# Side-chain replacements in a minibinder against a bacterial DUF559 protein

The surface covered by the binder, on a bacterial DUF559 domain-containing protein, consisted of a β-strand and the helices and loops around it. Aromatic and aliphatic side chains lay there among acidic and basic ones. The binder, a 92-residue miniprotein, met this surface mainly through its first and third helices.

Target sequence: MQRKWIFARKLRNEATDAEQHLWRYLRREQLAGFKFRRQYPIAGYIVDFVCLSARLVLELDGGQHLDALSYDIKRTQALESEGYRVLRFWNDDVLLRREAVLEEVLRHLPRGDEGG

Starting binder sequence: SMTEDERDAESIHLLNELYELRVGIDKMDEEGLERAIRIIKRVIEVAIDASAFIRLALYVAYLAKHKPSPEVKRLYEEAKRRLEEAKRREAQ

Here is the predicted structure of the unmutated complex.
């Protein structure tokens, strides 16, 4: 239950910390046997994480401003036009609610009887 | 009744569903709009933190830009109200 007292302190450092934090749980095929890659080029963009076999891209976002949504629609459209599904997570969700983030990723991976 | 962990998980899931609906939003039909509105209302019910309400407000603003209606505008104002409420709680 560290929800509220961590929030403000973490915002300044969160981009690098959140990427490193999530990678610790994605690397070495530990999430249901699926292989994720970091900082991988797709469709002319460098994505934060991708599982190529599932065509699943994960993007981490630290935006706190109401006008941030229009950034990157072109990026997402390019990725989806090549058959990728894109999930977005706030850095603070990755840092403070990791299990919920991983649960959402798992919902979008194929059923795990192949990866067993 | 939902735990805070369950509310967080549902909120994250629903916000990603809304993000998938934004692709092709200018071609969204009436059923798609109704689905988006149902999801927005559910996020308002389950979200806890300012970070969730920021994401919701950004989506609803985008939806209002492409599918203006009194209901979507009302949901945008509600999402902004809940965001400010959450920010005050978190700034304690």
């Amino acid at each position: 239950m560290q929800r509220k007292w961590i929030f403000a302190r973490k915002l300044r450092n969160e981009a690098t910390d959140a990427e490193q934090h999530l990678w610790r749980y994605l690397r070495r095929e530990q999430l249901a046997g699926f292989k994720f890659r970091r900082q991988y080029p797709i469709a002319g963009y460098i994505v934060d994480f991708v599982c190529l076999s599932a065509r699943l891209v994960l993007e981490l976002d630290g935006g706190q401003h109401l006008d941030a949504l229009s950034y990157d629609i072109k990026r997402t459209q390019a990725l989806e036009s090549e058959g990728y599904r894109v999930l977005r997570f706030w850095n603070d969700d990755v840092l403070l609610r990791r299990e919920a983030v991983l649960e959402e990723v798992l919902r979008h991976l194929p059923r795990g009887d192949e990866g067993g | 009744s939902m735990t805070e962990d369950e509310r967080d998980a549902e909120s994250i899931h629903l916000l990603n569903e809304l993000y998938e609906l934004r692709v092709g939003i200018d071609k969204m039909d009436e059923e798609g709009l109704e689905r988006a509105i149902r999801i927005i209302k559910r996020v308002i019910e389950v979200a806890i933190d300012a970070s969730a309400f920021i994401r919701l407000a950004l989506y609803v603003a985008y939806l209002a830009k492409h599918k203006p209606s009194p209901e979507v505008k009302r949901l945008y104002e509600e999402a902004k109200r809940r965001l400010e409420e959450a920010k005050r709680r978190e700034a304690q």

All structures and effects on binding described here came from computation rather than experiment. Each mutant was built on, and compared with, the best design up to that point, termed the parent.

## Helices 1 and 3 across the target face

D5F in the binder was predicted to strengthen binding greatly. D5, early in helix 1, had made no stable contact, whereas F5 lay against target E99, A100 and E103. The ring probably covered the alanine and the aliphatic stems of the glutamates, while removing a negative charge from an acidic neighbourhood. This mutant became the parent.

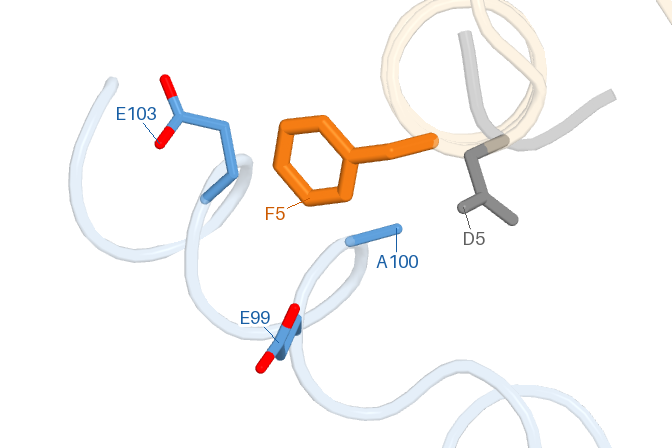
Binder replacement D5F, with the old side chain in gray, the new one in orange, and target E99, A100 and E103 in blue. Only one of the repeated predictions is pictured each time, with dashes for its possible hydrogen bonds; some don't hold up in repeat predictions, and the text doesn't count them.

For N16D with R55E, the computed outcome was strongly negative. In the parent, binder N16 rested on target L87 and binder R55 on target W90, and both hydrogen-bonded to the backbone of target R88. The mutant could not be placed reliably and was set aside. Carboxylates cannot serve as hydrogen-bond donors, which may have mattered along this strand, but neither replacement was isolated.

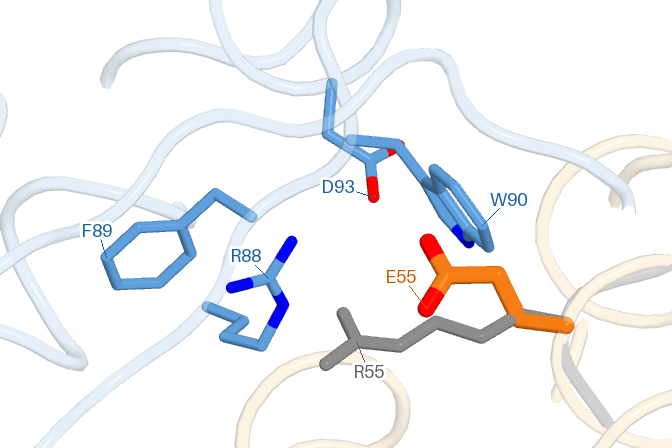
R55E, superimposed on the parent's pose, with target R88, F89, W90 and D93.

I54E was classed as affinity-enhancing in the prediction. Binder I54, in helix 3, had touched target W90 in the starting design but only grazed target Q64 in the parent. E54 settled against W90. Its methylenes may have met the indole while its charge stayed solvated, an arrangement suited to a partly exposed site. E54 was carried forward with F5.

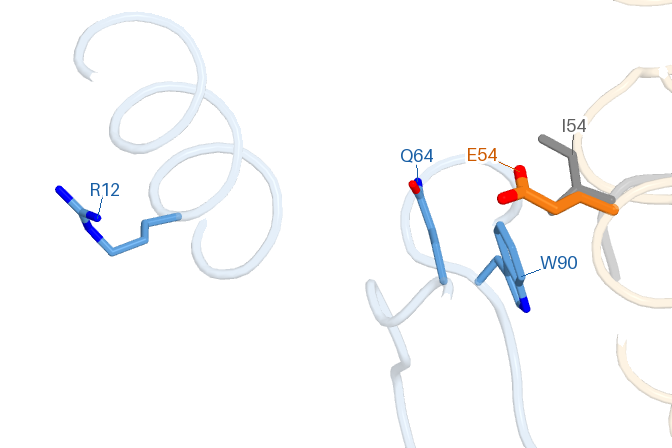
I54E beside target R12, Q64 and W90.

The modelled affinity of the Y19H/E54Y mutant sank far below that of the parent. Binder Y19 had hydrogen-bonded to target T76 and R88 and leaned on the latter, which the shorter H19 scarcely reached. Binder Y54 kept contact with target W90 and bonded to the backbone of target Q64, but binder L58 lost its hold on W90. Either site could have caused the decline, and neither replacement was kept.

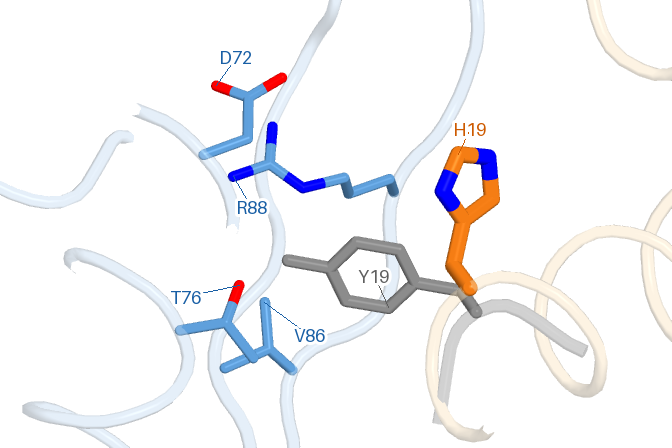
Y19H with target D72, T76, V86 and R88.

## Along helix 1

A9E underperformed the parent by a wide margin in the calculation. The methyl group of binder A9 had fitted against target A100. E9 instead lay against target E103, bringing like charges together. Repulsion, perhaps compounded by extra bulk in a tight space, was the likely cause, and alanine was retained.

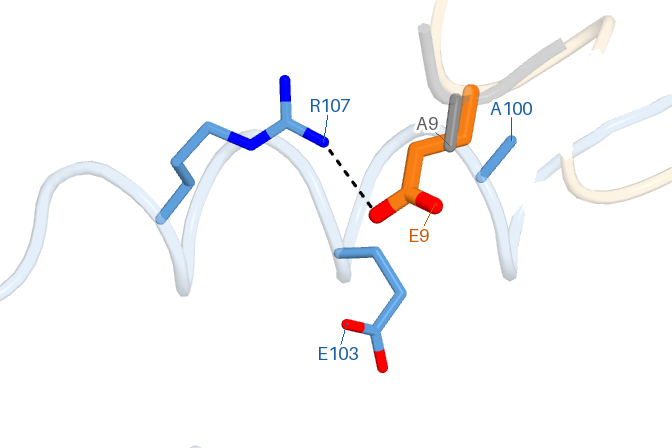
A9E near target A100, E103 and R107.

With H13K and V23H introduced, the target was expected to find the binder a much looser partner. Binder H13 had lain against target E104 and R107, hydrogen-bonding to both. Binder V23 had touched target T76, with its backbone bonded to target Q77. No dependable complex emerged for the mutant, so the loss could not be traced to either site, and the parent stood.

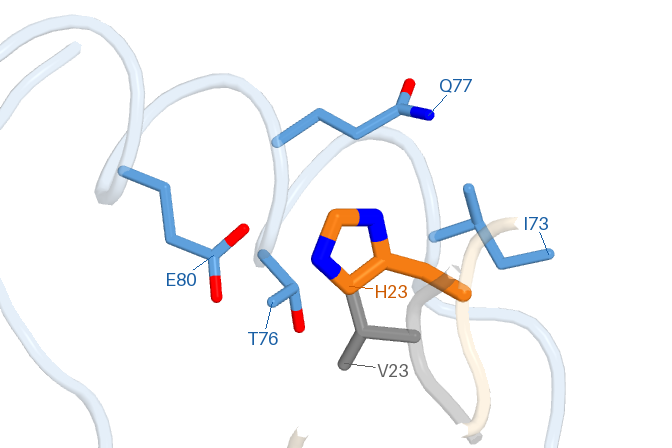
V23H among target I73, T76, Q77 and E80.

H13Q alone was predicted to weaken binding greatly. Where the histidine had hydrogen-bonded to target E104 and R107, glutamine only brushed them. Binder Y19 gained contact with target V86, and binder E20 was no longer close to target E80, but these shifts did not compensate. Polarity alone seemed insufficient to replace a compact ring able both to donate and to accept hydrogen bonds. H13 was kept.

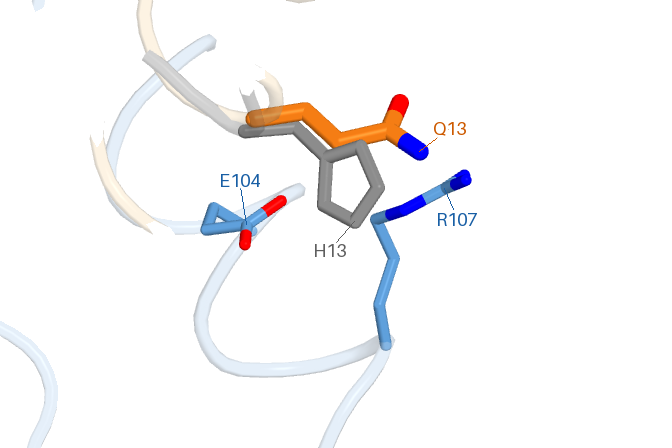
H13Q with target E104 and R107.

The computed outcome for E20Q was essentially flat. Binder E20 had sat near the like charge of target E80, whereas neutral Q20 hydrogen-bonded to the backbone of target V86. Elsewhere, binder S51 lost its hydrogen bond to target R97. The changes may have offset one another, or each may have mattered little. The parent was unchanged.

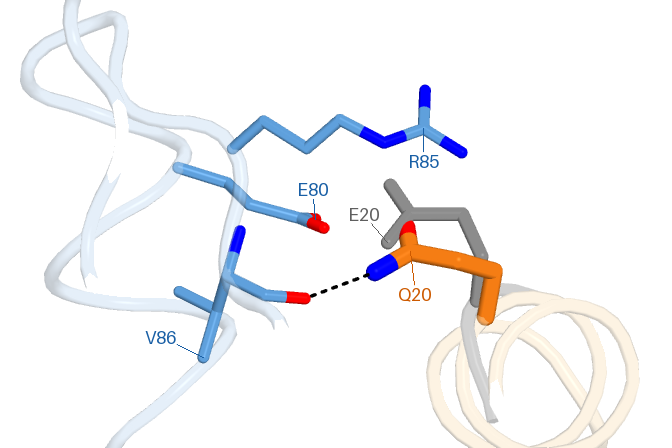
E20Q beside target E80, R85 and V86.

## The acidic helix and the W90 region of the target

The F5M/E54Q mutant was predicted to be affinity-lowering and was not kept. Binder M5 reached target E99 but not A100 or E103, which the phenylalanine had also covered. Binder Q54 lay on target W90 as the glutamate had. Binder A9 gained contact with target E103, while the bond from binder S51 to target R97 disappeared. The smaller footprint at position 5 offered a plausible explanation, although E54Q may also have contributed.

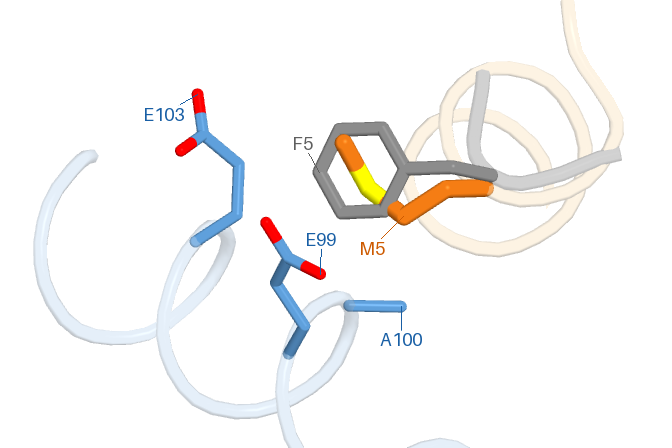
F5M with target E99, A100 and E103.

With D8Y and H13E together, the expected affinity fell far below the parent's. Binder D8 had rested against target R97, and binder H13 had bridged target E104 and R107. The mutant had no trustworthy binding geometry and was dropped. A carboxylate facing E104 could have been repelled, and tyrosine could have crowded R97, but these possibilities were not separated.

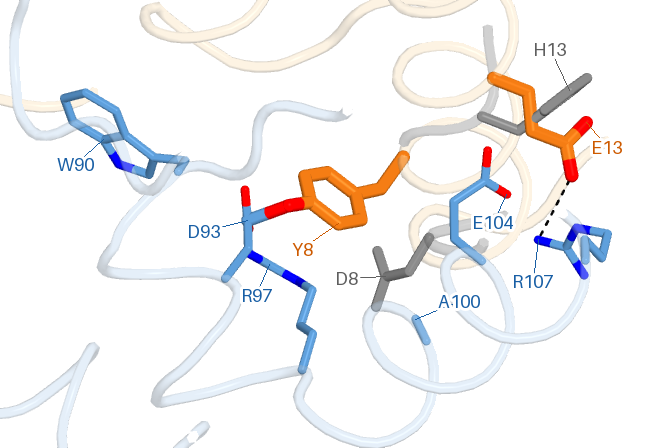
H13E and D8Y with target W90, D93, R97, A100, E104 and R107.

E54L underperformed the parent in predicted binding. Unlike the glutamate, which lay on target W90, leucine found no lasting partner. Binder L58 also left W90, and binder S51 lost its bond to target R97, although binder R22 gained a salt bridge to target D72. Together with the earlier isoleucine, this suggested that a branched aliphatic side chain suited position 54 less well than glutamate, which was retained.

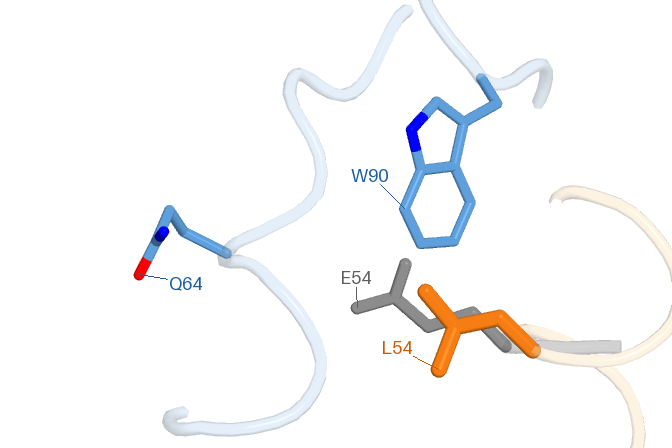
E54L near target Q64 and W90.

Introducing R55V was expected to make the binder a far looser partner. Binder R55 had extended over target W90 and hydrogen-bonded to the backbone of target R88. Valine is short and has no polar group, so it presumably could not fill this role. The mutant's position on the target remained uncertain, and it was not carried forward.

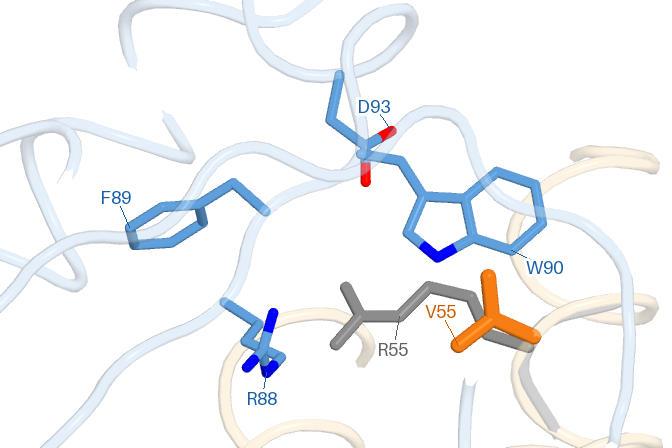
R55V, overlaid on the parent's pose, with target R88, F89, W90 and D93.

R55I was likewise predicted to weaken binding greatly, and again no reliable complex was obtained. Isoleucine offered more nonpolar surface than valine for target W90, but nothing to replace the arginine's hydrogen bond to the target strand. Hydrophobicity alone appeared inadequate here, and β-branching may also have been unfavorable within helix 3. The parent stood.

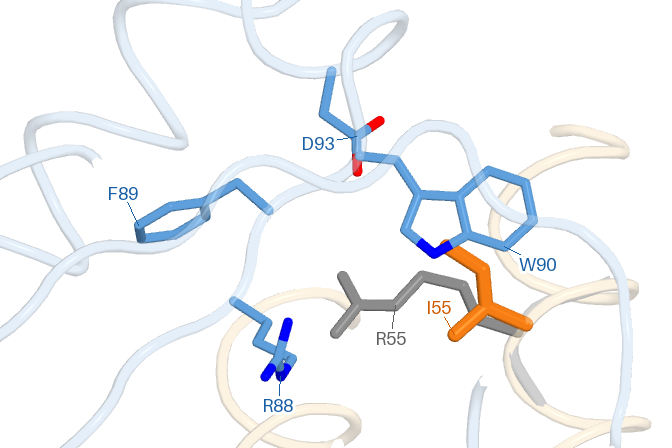
R55I, placed on the parent's pose, beside target R88, F89, W90 and D93.

For F5K, the computed effect on binding was strongly negative. Binder K5 formed a salt bridge with target E99 but gave up the ring's packing across target E99, A100 and E103. The bond from binder S51 to target R97 was also lost. An exposed ion pair was probably worth less than covering this patch, despite its acidity, and F5 stayed.

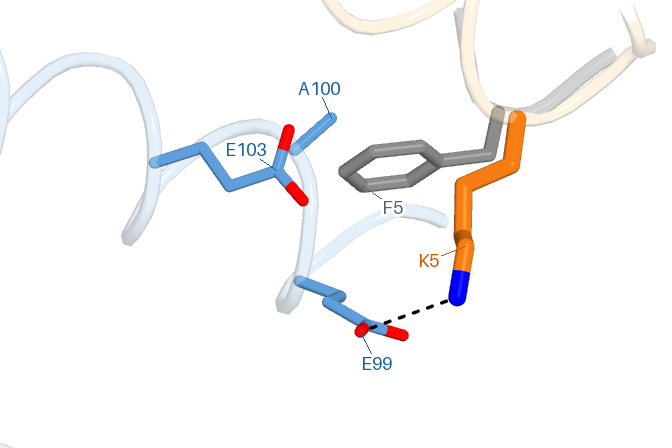
F5K with target E99, A100 and E103.

H13R was classed as sharply affinity-lowering by the calculation. Arginine still lay against target E104 and R107, but it lacked the histidine's hydrogen bonds and put a positive charge close to R107. With opposite charges side by side on the target, a residue attracted to one apparently risked repulsion from the other. Histidine remained in the parent.

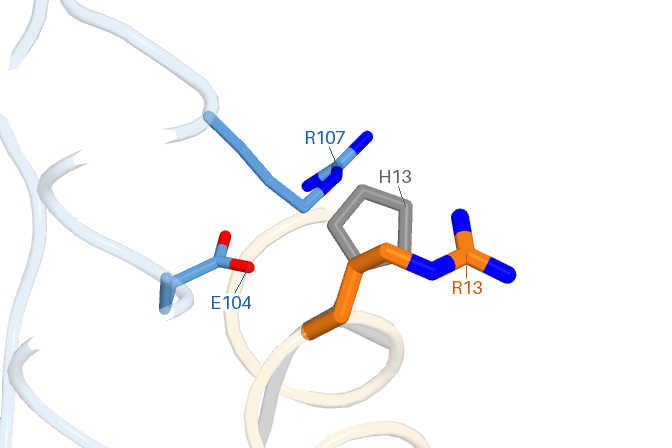
H13R beside target E104 and R107.

The predicted affinity of I12F dropped far below that of the parent. Binder I12 had nestled among target F89, D93, A100 and E104, whereas the mutant yielded no convincing bound arrangement. A rigid aromatic ring was probably too large, or unsuitably shaped, for the space that isoleucine filled. The replacement was not kept.

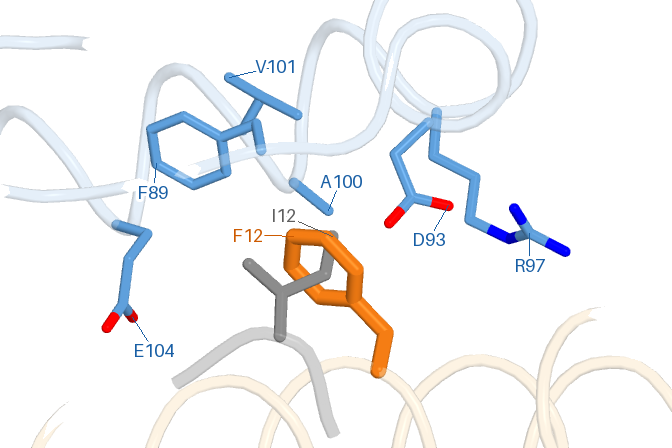
I12F among target F89, D93, R97, A100, V101 and E104.

## Around R88 on the target strand

The pair R22L and R55Q far outperformed the parent in modelled binding. Binder R22 had contacted target L69 and I73 while sitting near the like charge of target R88; L22 only skimmed I73. Binder Q55 stayed on target W90 and hydrogen-bonded to target D93 instead of the R88 backbone. Binder Y19 gained contact with target I73, and binder Y59 met target L69 and bonded to R88, although binder S51 lost its bond to target R97.

Removing positive charge around R88 may have let the tyrosines settle closer. Neither replacement was tested alone, so the gain could be assigned only to the pair, and both entered the parent.

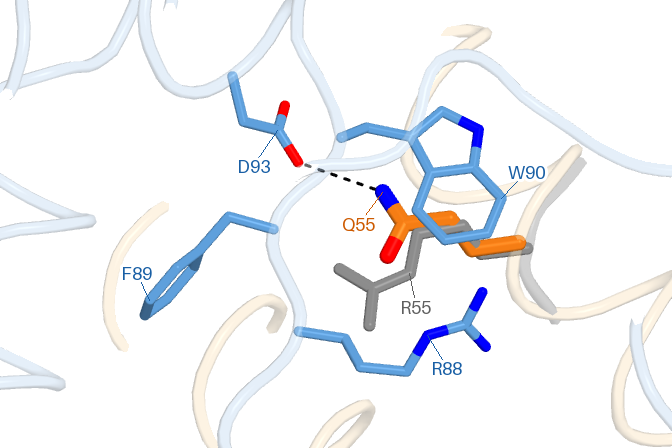
R55Q with target R88, F89, W90 and D93.

With N16Q and Q55V engineered into this parent, the target was expected to find it a much looser partner. Binder N16 had touched target L87 and bonded to the backbone of target R88, while binder Q55 had engaged target W90 and D93. The mutant could not be positioned with confidence and was set aside. Valine at position 55 had already fared poorly, so the result did not establish whether a longer amide was tolerated at position 16.

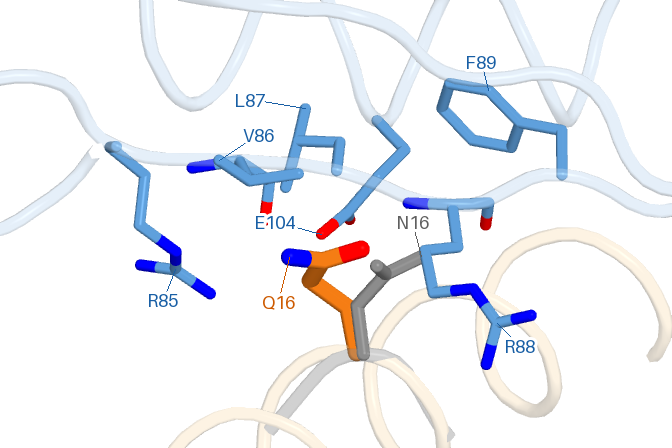
N16Q, superimposed on the parent's pose, with target R85, V86, L87, R88, F89 and E104.

## The interface as a whole

The best design of the series carried D5F, R22L, I54E and R55Q. Its predicted binding was far better than that of the starting design, and its interface was modelled with confidence.

Final binder sequence: SMTEFERDAESIHLLNELYELLVGIDKMDEEGLERAIRIIKRVIEVAIDASAFEQLALYVAYLAKHKPSPEVKRLYEEAKRRLEEAKRREAQ

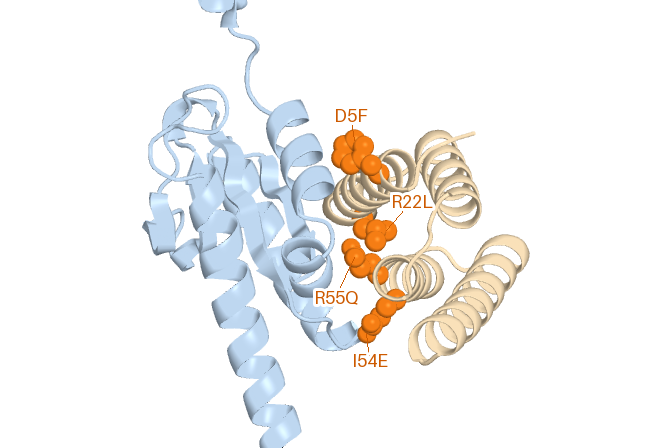
The final complex, with the target in pale blue, the binder in pale orange and the side chains that differ from the start as orange spheres.

Against the target's acidic helix, the predictions favored shape and packing over added charge. The preferred binder residues were phenylalanine at position 5, a small alanine at 9, isoleucine at 12 beside target F89, and histidine at 13 bridging target E104 and R107. Further along, binder N16 bonded to the target strand and binder Y19 lay across target L69, I73, T76 and R88, although neither was varied alone. Position 20 accepted glutamate or glutamine.

On helix 3, the predictions favored a side chain at position 55 that could both lie on target W90 and donate a hydrogen bond, the best combination being glutamine there with leucine at 22. Glutamate was preferred to isoleucine or leucine at 54, though its contact with W90 did not persist in the final model. Binder L58, Y59 and Y62, never varied, covered the region around target L69. The choices predicted to be best avoided were aspartate or lysine at 5, glutamate at 9, an aromatic ring at 12, replacement of the histidine at 13, and β-branched hydrophobic residues at 55.